# Mutating an antibody Fv against a Rhodococcus HNH protein

The target is an HNH endonuclease signature motif containing protein from Rhodococcus.

Target sequence (residues cited without a prefix): HGAPVDARPGKRLVTAEQRVALIARDKGCAFPGCTCVPAWTDAHHIRHWANRGPTVMNNLVLLCRSHHRLMHRKSGFVVKWVIRIGADNKPWFVPPPSIDPGQHPRPANTTFKT

Starting Fv (heavy chain H: and light chain L:, each numbered sequentially): VH: QVQLQESGPGLVKPSETLSLTCTVSGFTGGIAYYHWVRQAPGKGLEWLGVINDIGTTNYNTPFTSRLTISVDTSKNQFSLKLSSVTAADTAVYYCARSEITDDAHWGQGTLVTVSS VL: EIVLTQSPDFQSVTPKEKVTITCRASQSVGDDLHWYQQKPDQSPKLLIKHASELESGIPSRFSGSGSGTDFTLTINSLEAEDAATYYCQQDLNNSSTFGQGTKLEIK

Every structure, gain, loss and tie described here is computed rather than measured.

## Step 1: H:p.Gly30Ser and H:p.Thr56Ser

Predicted affinity with these mutations shows no real departure from the parent sequence, the best design so far, which is retained. In CDR-H1, H:Ser30 only grazes target Arg12, as glycine does. In CDR-H2, H:Ser56 keeps threonine's hydrogen bond to the Ala39 backbone and its packing against Ala39 and Trp40, suggesting that threonine's methyl group is dispensable.

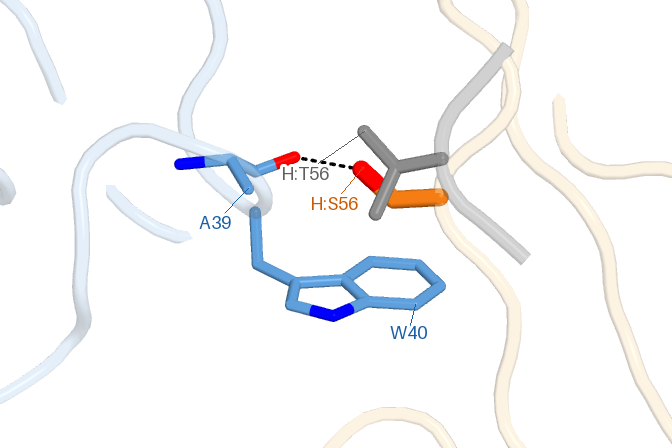
H:p.Thr56Ser beside Ala39 and Trp40, with the old side chain gray, the new one orange and target residues blue. These views use one predicted model apiece and draw its polar contacts as dashes; a bond that most other predictions lack is treated as absent in the text.

## Step 2: H:p.Tyr33Phe

This mutation seems to hurt predicted binding and is dropped. In the parent sequence, H:Tyr33 of CDR-H1 lies against target Trp40 and Arg65. Phenylalanine lacks only the hydroxyl, so a polar group probably helps here, although the variant cannot be placed reliably enough to show how.

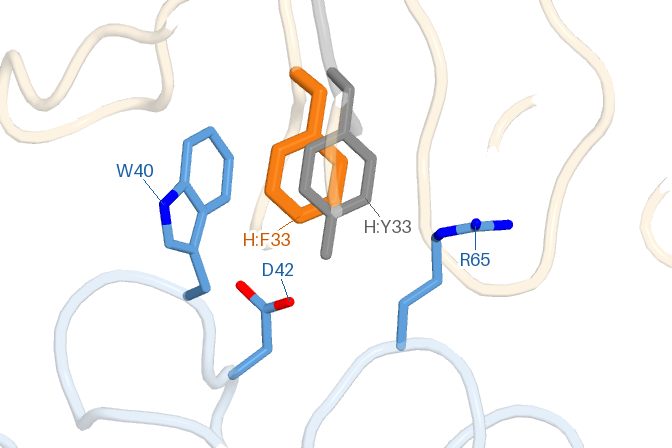
H:p.Tyr33Phe laid onto the parent's pose, with target Trp40, Asp42 and Arg65.

## Step 3: H:p.Asp102Gln and L:p.Asn94Lys

Relative to the parent sequence, this pair makes a poorer predicted binder and is discarded. H:Asp102 in CDR-H3 forms salt bridges with target Arg65 and Arg69, while L:Asn94 in CDR-L3 rests on Trp40. The variant's contacts are uncertain, but removing an acid and adding a base plausibly suits this arginine-rich surface badly.

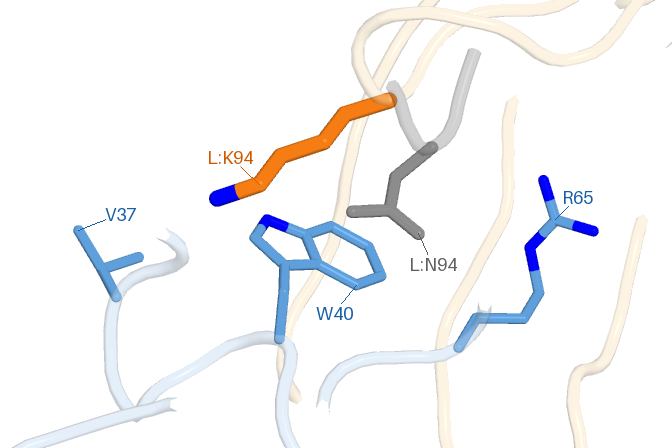
L:p.Asn94Lys laid onto the parent's pose, with target Val37, Trp40 and Arg65.

## Step 4: H:p.Ile54Leu

This variant is predicted to bind about as tightly as the parent sequence, which stays. H:Ile54 in CDR-H2 only brushes target Arg19 and Ala39, whereas leucine packs against Arg19. Elsewhere, L:His50 gains packing with Arg69 and H:Tyr33 loses it with Trp40, so the changes may cancel.

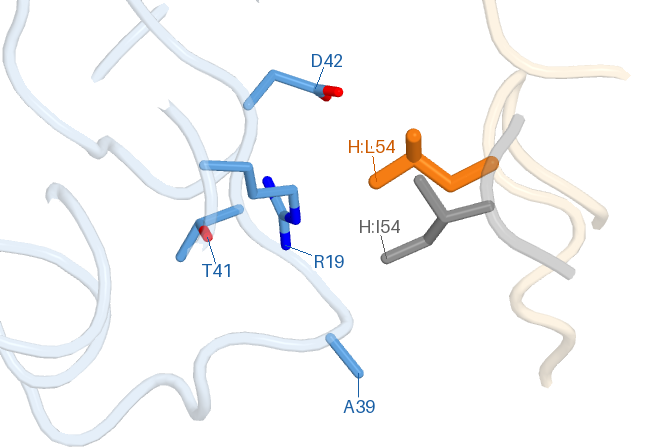
H:p.Ile54Leu with target Arg19, Ala39, Thr41 and Asp42.

## Step 5: H:p.Thr56Leu and L:p.Asp31His

Predicted affinity declines from the parent sequence, and neither mutation is kept. Leucine is bulkier than H:Thr56 and has no hydroxyl to offer the target's Ala39 backbone. L:Asp31 in CDR-L1 has no stable contact, but histidine removes a negative charge from a binder facing several arginines. Either change could be responsible, and no dependable structure shows the new contacts.

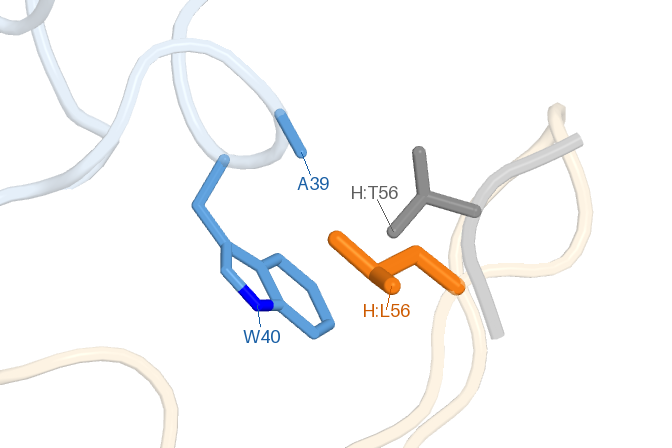
H:p.Thr56Leu with target Ala39 and Trp40.

## Step 6: H:p.Ile54Tyr and H:p.Thr56Ala

Together these mutations seem to help predicted binding, and both enter the parent sequence. Where isoleucine hardly reaches the target, H:Tyr54 packs against Arg19 and Asp42 and hydrogen-bonds to Asp42. H:Ala56 gives up the bond to the Ala39 backbone but still fits against Ala39 and Trp40, and L:His50 gains packing with Arg69. Tyrosine's reach may outweigh the lost bond, though neither mutation is tested alone.

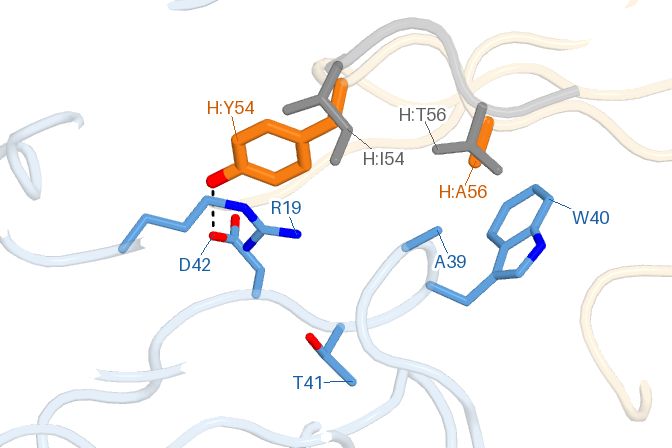
H:p.Ile54Tyr and H:p.Thr56Ala with target Arg19, Ala39, Trp40 and Asp42.

## Step 7: H:p.Gly30Thr and L:p.His50Ala

Relative to the parent sequence, this pair makes a better predicted binder, and both mutations are carried forward. H:Thr30 turns a glancing contact with target Arg12 into a hydrogen bond. In CDR-L2, L:His50 packs against and hydrogen-bonds to Arg69, whereas alanine touches Arg73 instead. The gain could come from the new bond, from extra room around these arginines, or from both.

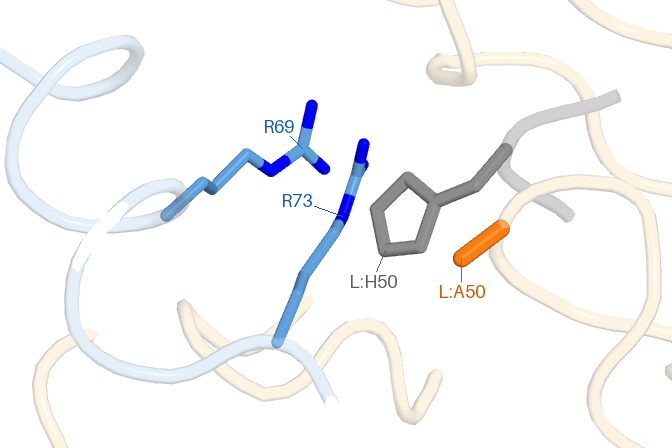
L:p.His50Ala with target Arg69 and Arg73.

## Step 8: H:p.Gly29Pro and H:p.Asp102Trp

This variant is expected to bind about as tightly as the parent sequence and is not adopted. H:Pro29 in CDR-H1 settles against target Leu13, which glycine only skims. H:Asp102, now paired with Arg69 and Arg73, gives way to a tryptophan that packs against both. New backbone hydrogen bonds from H:Glu99 and H:Ile100 to Arg69 may help offset the lost salt bridges.

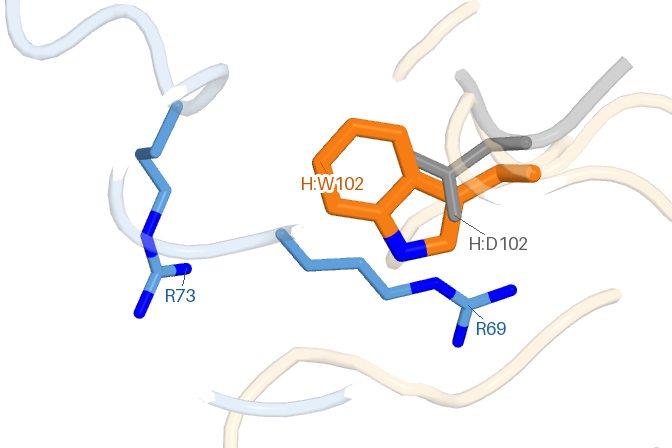
H:p.Asp102Trp with target Arg69 and Arg73.

## Step 9: H:p.Tyr54Glu and L:p.Asp32Ile

Predicted affinity falls far below that of the parent sequence, and the pair is rejected. H:Glu54 keeps tyrosine's packing against target Arg19 and adds a salt bridge. In CDR-L1, however, L:Ile32 replaces salt bridges to Arg69 and Arg73 with packing against Arg69 alone. L:Asp31 picks up Arg73, while L:Asp91 loses its backbone hydrogen bond to Arg65. The new ion pairs apparently cannot make up for losing the ring, the light-chain acid, or both.

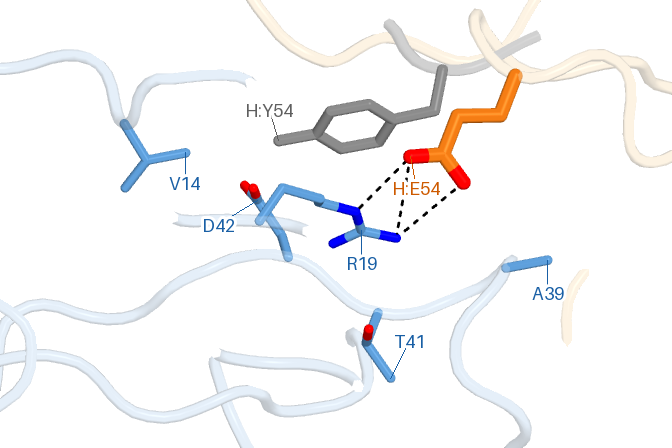
H:p.Tyr54Glu with target Val14, Arg19, Ala39, Thr41 and Asp42.

## Step 10: H:p.Tyr33Trp and L:p.Asn94Leu

These mutations seem not to matter for predicted binding, so the parent sequence stands. H:Trp33 still meets target Arg65 but lacks the hydrogen bond that tyrosine now makes to Asp42. L:Leu94 keeps the Trp40 contact and also reaches Arg65, which H:Ile100 ceases to touch. The added packing may balance these losses.

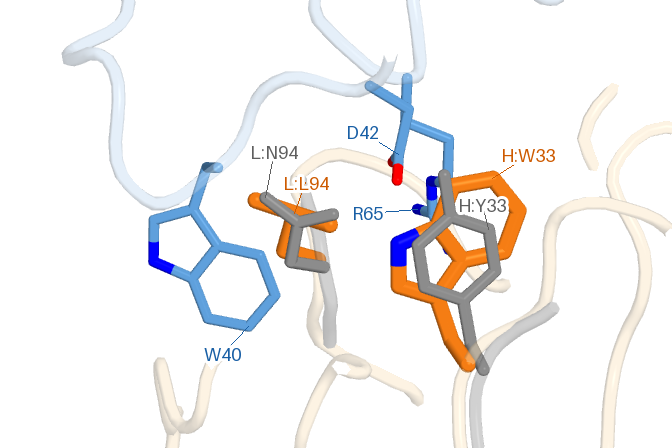
H:p.Tyr33Trp and L:p.Asn94Leu with target Trp40, Asp42 and Arg65.

## Step 11: L:p.Ala50His

Relative to the parent sequence, this reversion makes a poorer predicted binder, so alanine stays. Histidine regains its hydrogen bond to target Arg69 but forfeits alanine's contact with Arg73. This isolates one mutation from step 7 and shows that alanine contributes in its own right, perhaps because a ring crowds the arginines.

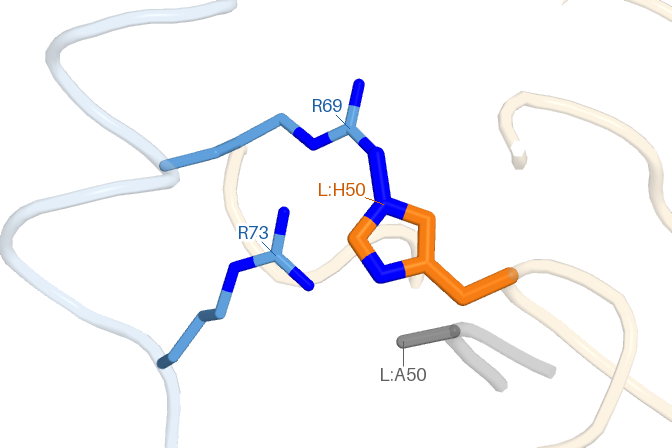
L:p.Ala50His with target Arg69 and Arg73.

## Step 12: L:p.Ser95Glu

Computed affinity is about that of the parent sequence, which is kept. L:Ser95 in CDR-L3 scarcely reaches target Arg65, and glutamate finds no lasting partner. Extra negative charge seems to offer little without a contact.

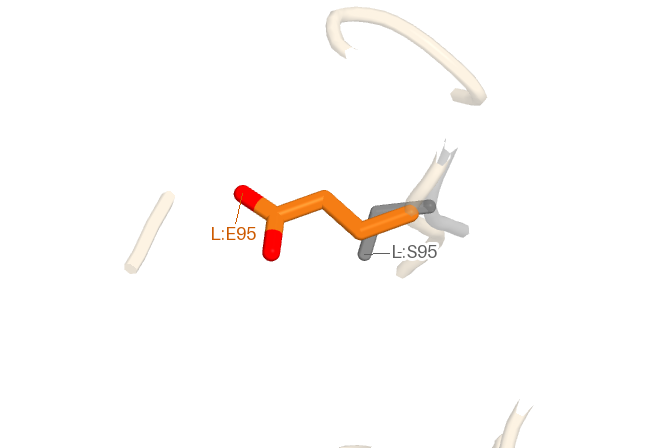
L:p.Ser95Glu, with no target residue near enough to draw.

## Step 13: H:p.Tyr54Asp and L:p.Asn94Asp

Predicted affinity declines steeply from the parent sequence, and both mutations are dropped. H:Tyr54 lies against target Arg19 and L:Asn94 against Trp40, but their replacements cannot be located with confidence. A short acid may fail to cover Arg19 as a ring does, and a charge beside Trp40 may be costly to bury.

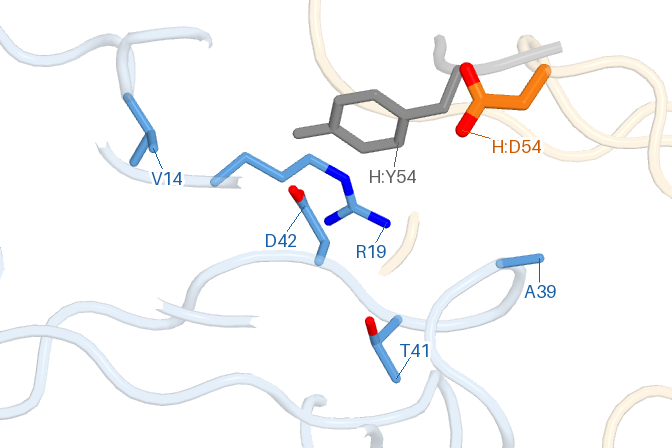
H:p.Tyr54Asp with target Val14, Arg19, Ala39, Thr41 and Asp42.

## Step 14: H:p.Ala56Ile and H:p.Asp102Gln

This pair seems to hurt predicted binding badly and is discarded. H:Ile56 touches target Trp40 but loses Ala39, while H:Gln102 trades salt bridges with Arg69 and Arg73 for packing against Arg69. The binder shifts, L:Asp31 pairs with Arg73, and H:Tyr33 loses its bond to Asp42. Bulk at H:56 and glutamine at H:102 have each appeared in an earlier losing pair, so both remain suspect.

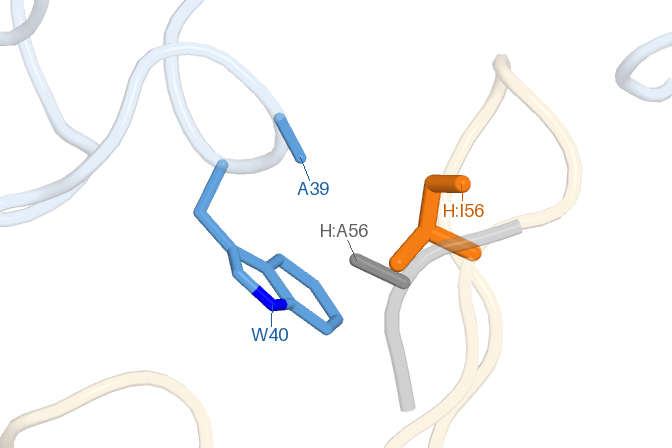
H:p.Ala56Ile with target Ala39 and Trp40.

## Step 15: H:p.Asp102Trp

Relative to the parent sequence, this mutation makes an equivalent predicted binder, and aspartate stays. Tryptophan exchanges the salt bridges for packing against target Arg69, His72 and Arg73, and the backbones of H:Glu99 and H:Ile100 again bond to Arg69. Aromatic rings pair well with arginine, which may explain why the charge is replaceable.

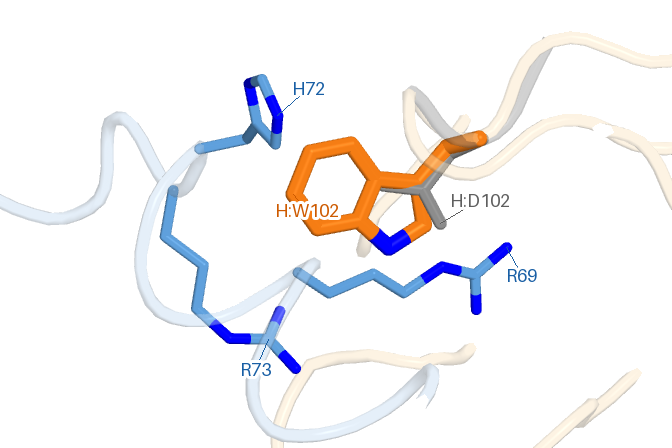
H:p.Asp102Trp with target Arg69, His72 and Arg73.

## Step 16: L:p.Asp91Asn

This variant is predicted to bind more tightly than the parent sequence and replaces it. L:Asn91 in CDR-L3 keeps the backbone hydrogen bond to target Arg65 but loses its packing there and the salt bridges to Arg65 and Arg69. Instead, L:Asp31 pairs with Arg69 and L:Asp32 with Arg65, while H:Tyr33 loses its bond to Asp42. Removing one acid from a crowded group may let the others engage the arginines more favorably.

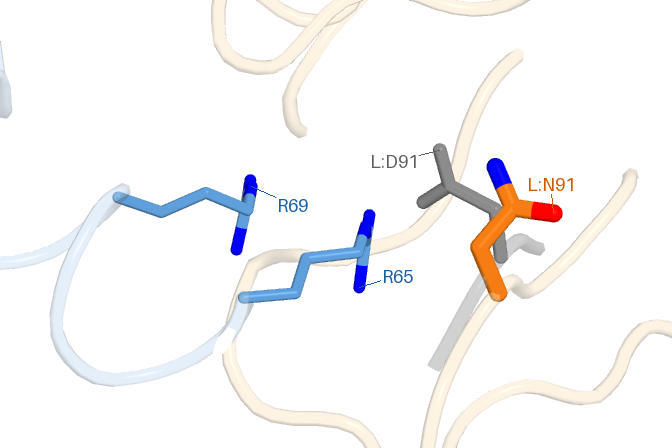
L:p.Asp91Asn with target Arg65 and Arg69.

## Step 17: H:p.Gly29Arg and H:p.Asn52His

Predicted affinity shows no real departure from the parent sequence, and neither mutation is kept. H:Arg29 packs against target Leu13, which glycine only grazes. In CDR-H2, H:His52 keeps the Trp40 contact but loses asparagine's bond to the Ala39 backbone. New packing of H:Ile31 against Leu13, H:Asn58 against Trp40 and H:Asp102 against Arg69 may compensate.

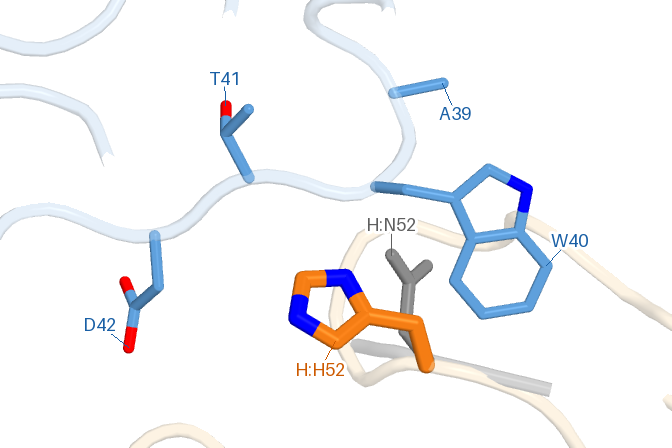
H:p.Asn52His with target Ala39, Trp40, Thr41 and Asp42.

## The resulting design

The best design comes from step 16 and carries H:p.Gly30Thr, H:p.Ile54Tyr, H:p.Thr56Ala, L:p.His50Ala and L:p.Asp91Asn. Its predicted binding is far better than the starting Fv's, and its interface is modelled with moderate confidence.

Final sequence: VH: QVQLQESGPGLVKPSETLSLTCTVSGFTGTIAYYHWVRQAPGKGLEWLGVINDYGATNYNTPFTSRLTISVDTSKNQFSLKLSSVTAADTAVYYCARSEITDDAHWGQGTLVTVSS VL: EIVLTQSPDFQSVTPKEKVTITCRASQSVGDDLHWYQQKPDQSPKLLIKAASELESGIPSRFSGSGSGTDFTLTINSLEAEDAATYYCQQNLNNSSTFGQGTKLEIK

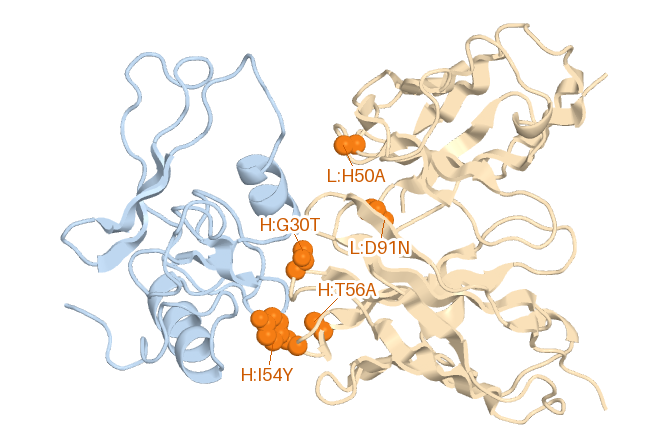
The final complex, with the target pale blue, the binder pale orange and side chains that differ from the start as orange spheres.

## What this target wants from a binder

Around the target's helical Arg65 and Arg69, the predictions favor well-placed acids over sheer negative charge. L:Asp31, L:Asp32 and H:Asp102 supply salt bridges, H:Ile100 adds nonpolar packing, and tryptophan serves about as well at H:102. Nearby, neutral asparagine is preferred to aspartate at L:91, and small alanine to histidine at L:50.

At the target's Ala39 and Trp40 loop, they favor a small residue at H:56, supported by H:Asn52, L:Asn94 and H:Tyr33. The ring at H:33 appears to need a hydrogen-bond donor, since tryptophan is tolerated in a paired change while phenylalanine fares worse. Toward Arg19 and Asp42, the favored design uses H:Tyr54, with H:Ile31 also touching Asp42.

The predictions discourage acids at H:54, bulky aliphatic residues at H:56, either charge at L:94, glutamine at H:102 and loss of the CDR-L1 acids. Each of these warnings rests on paired mutations, so the individual costs remain uncertain.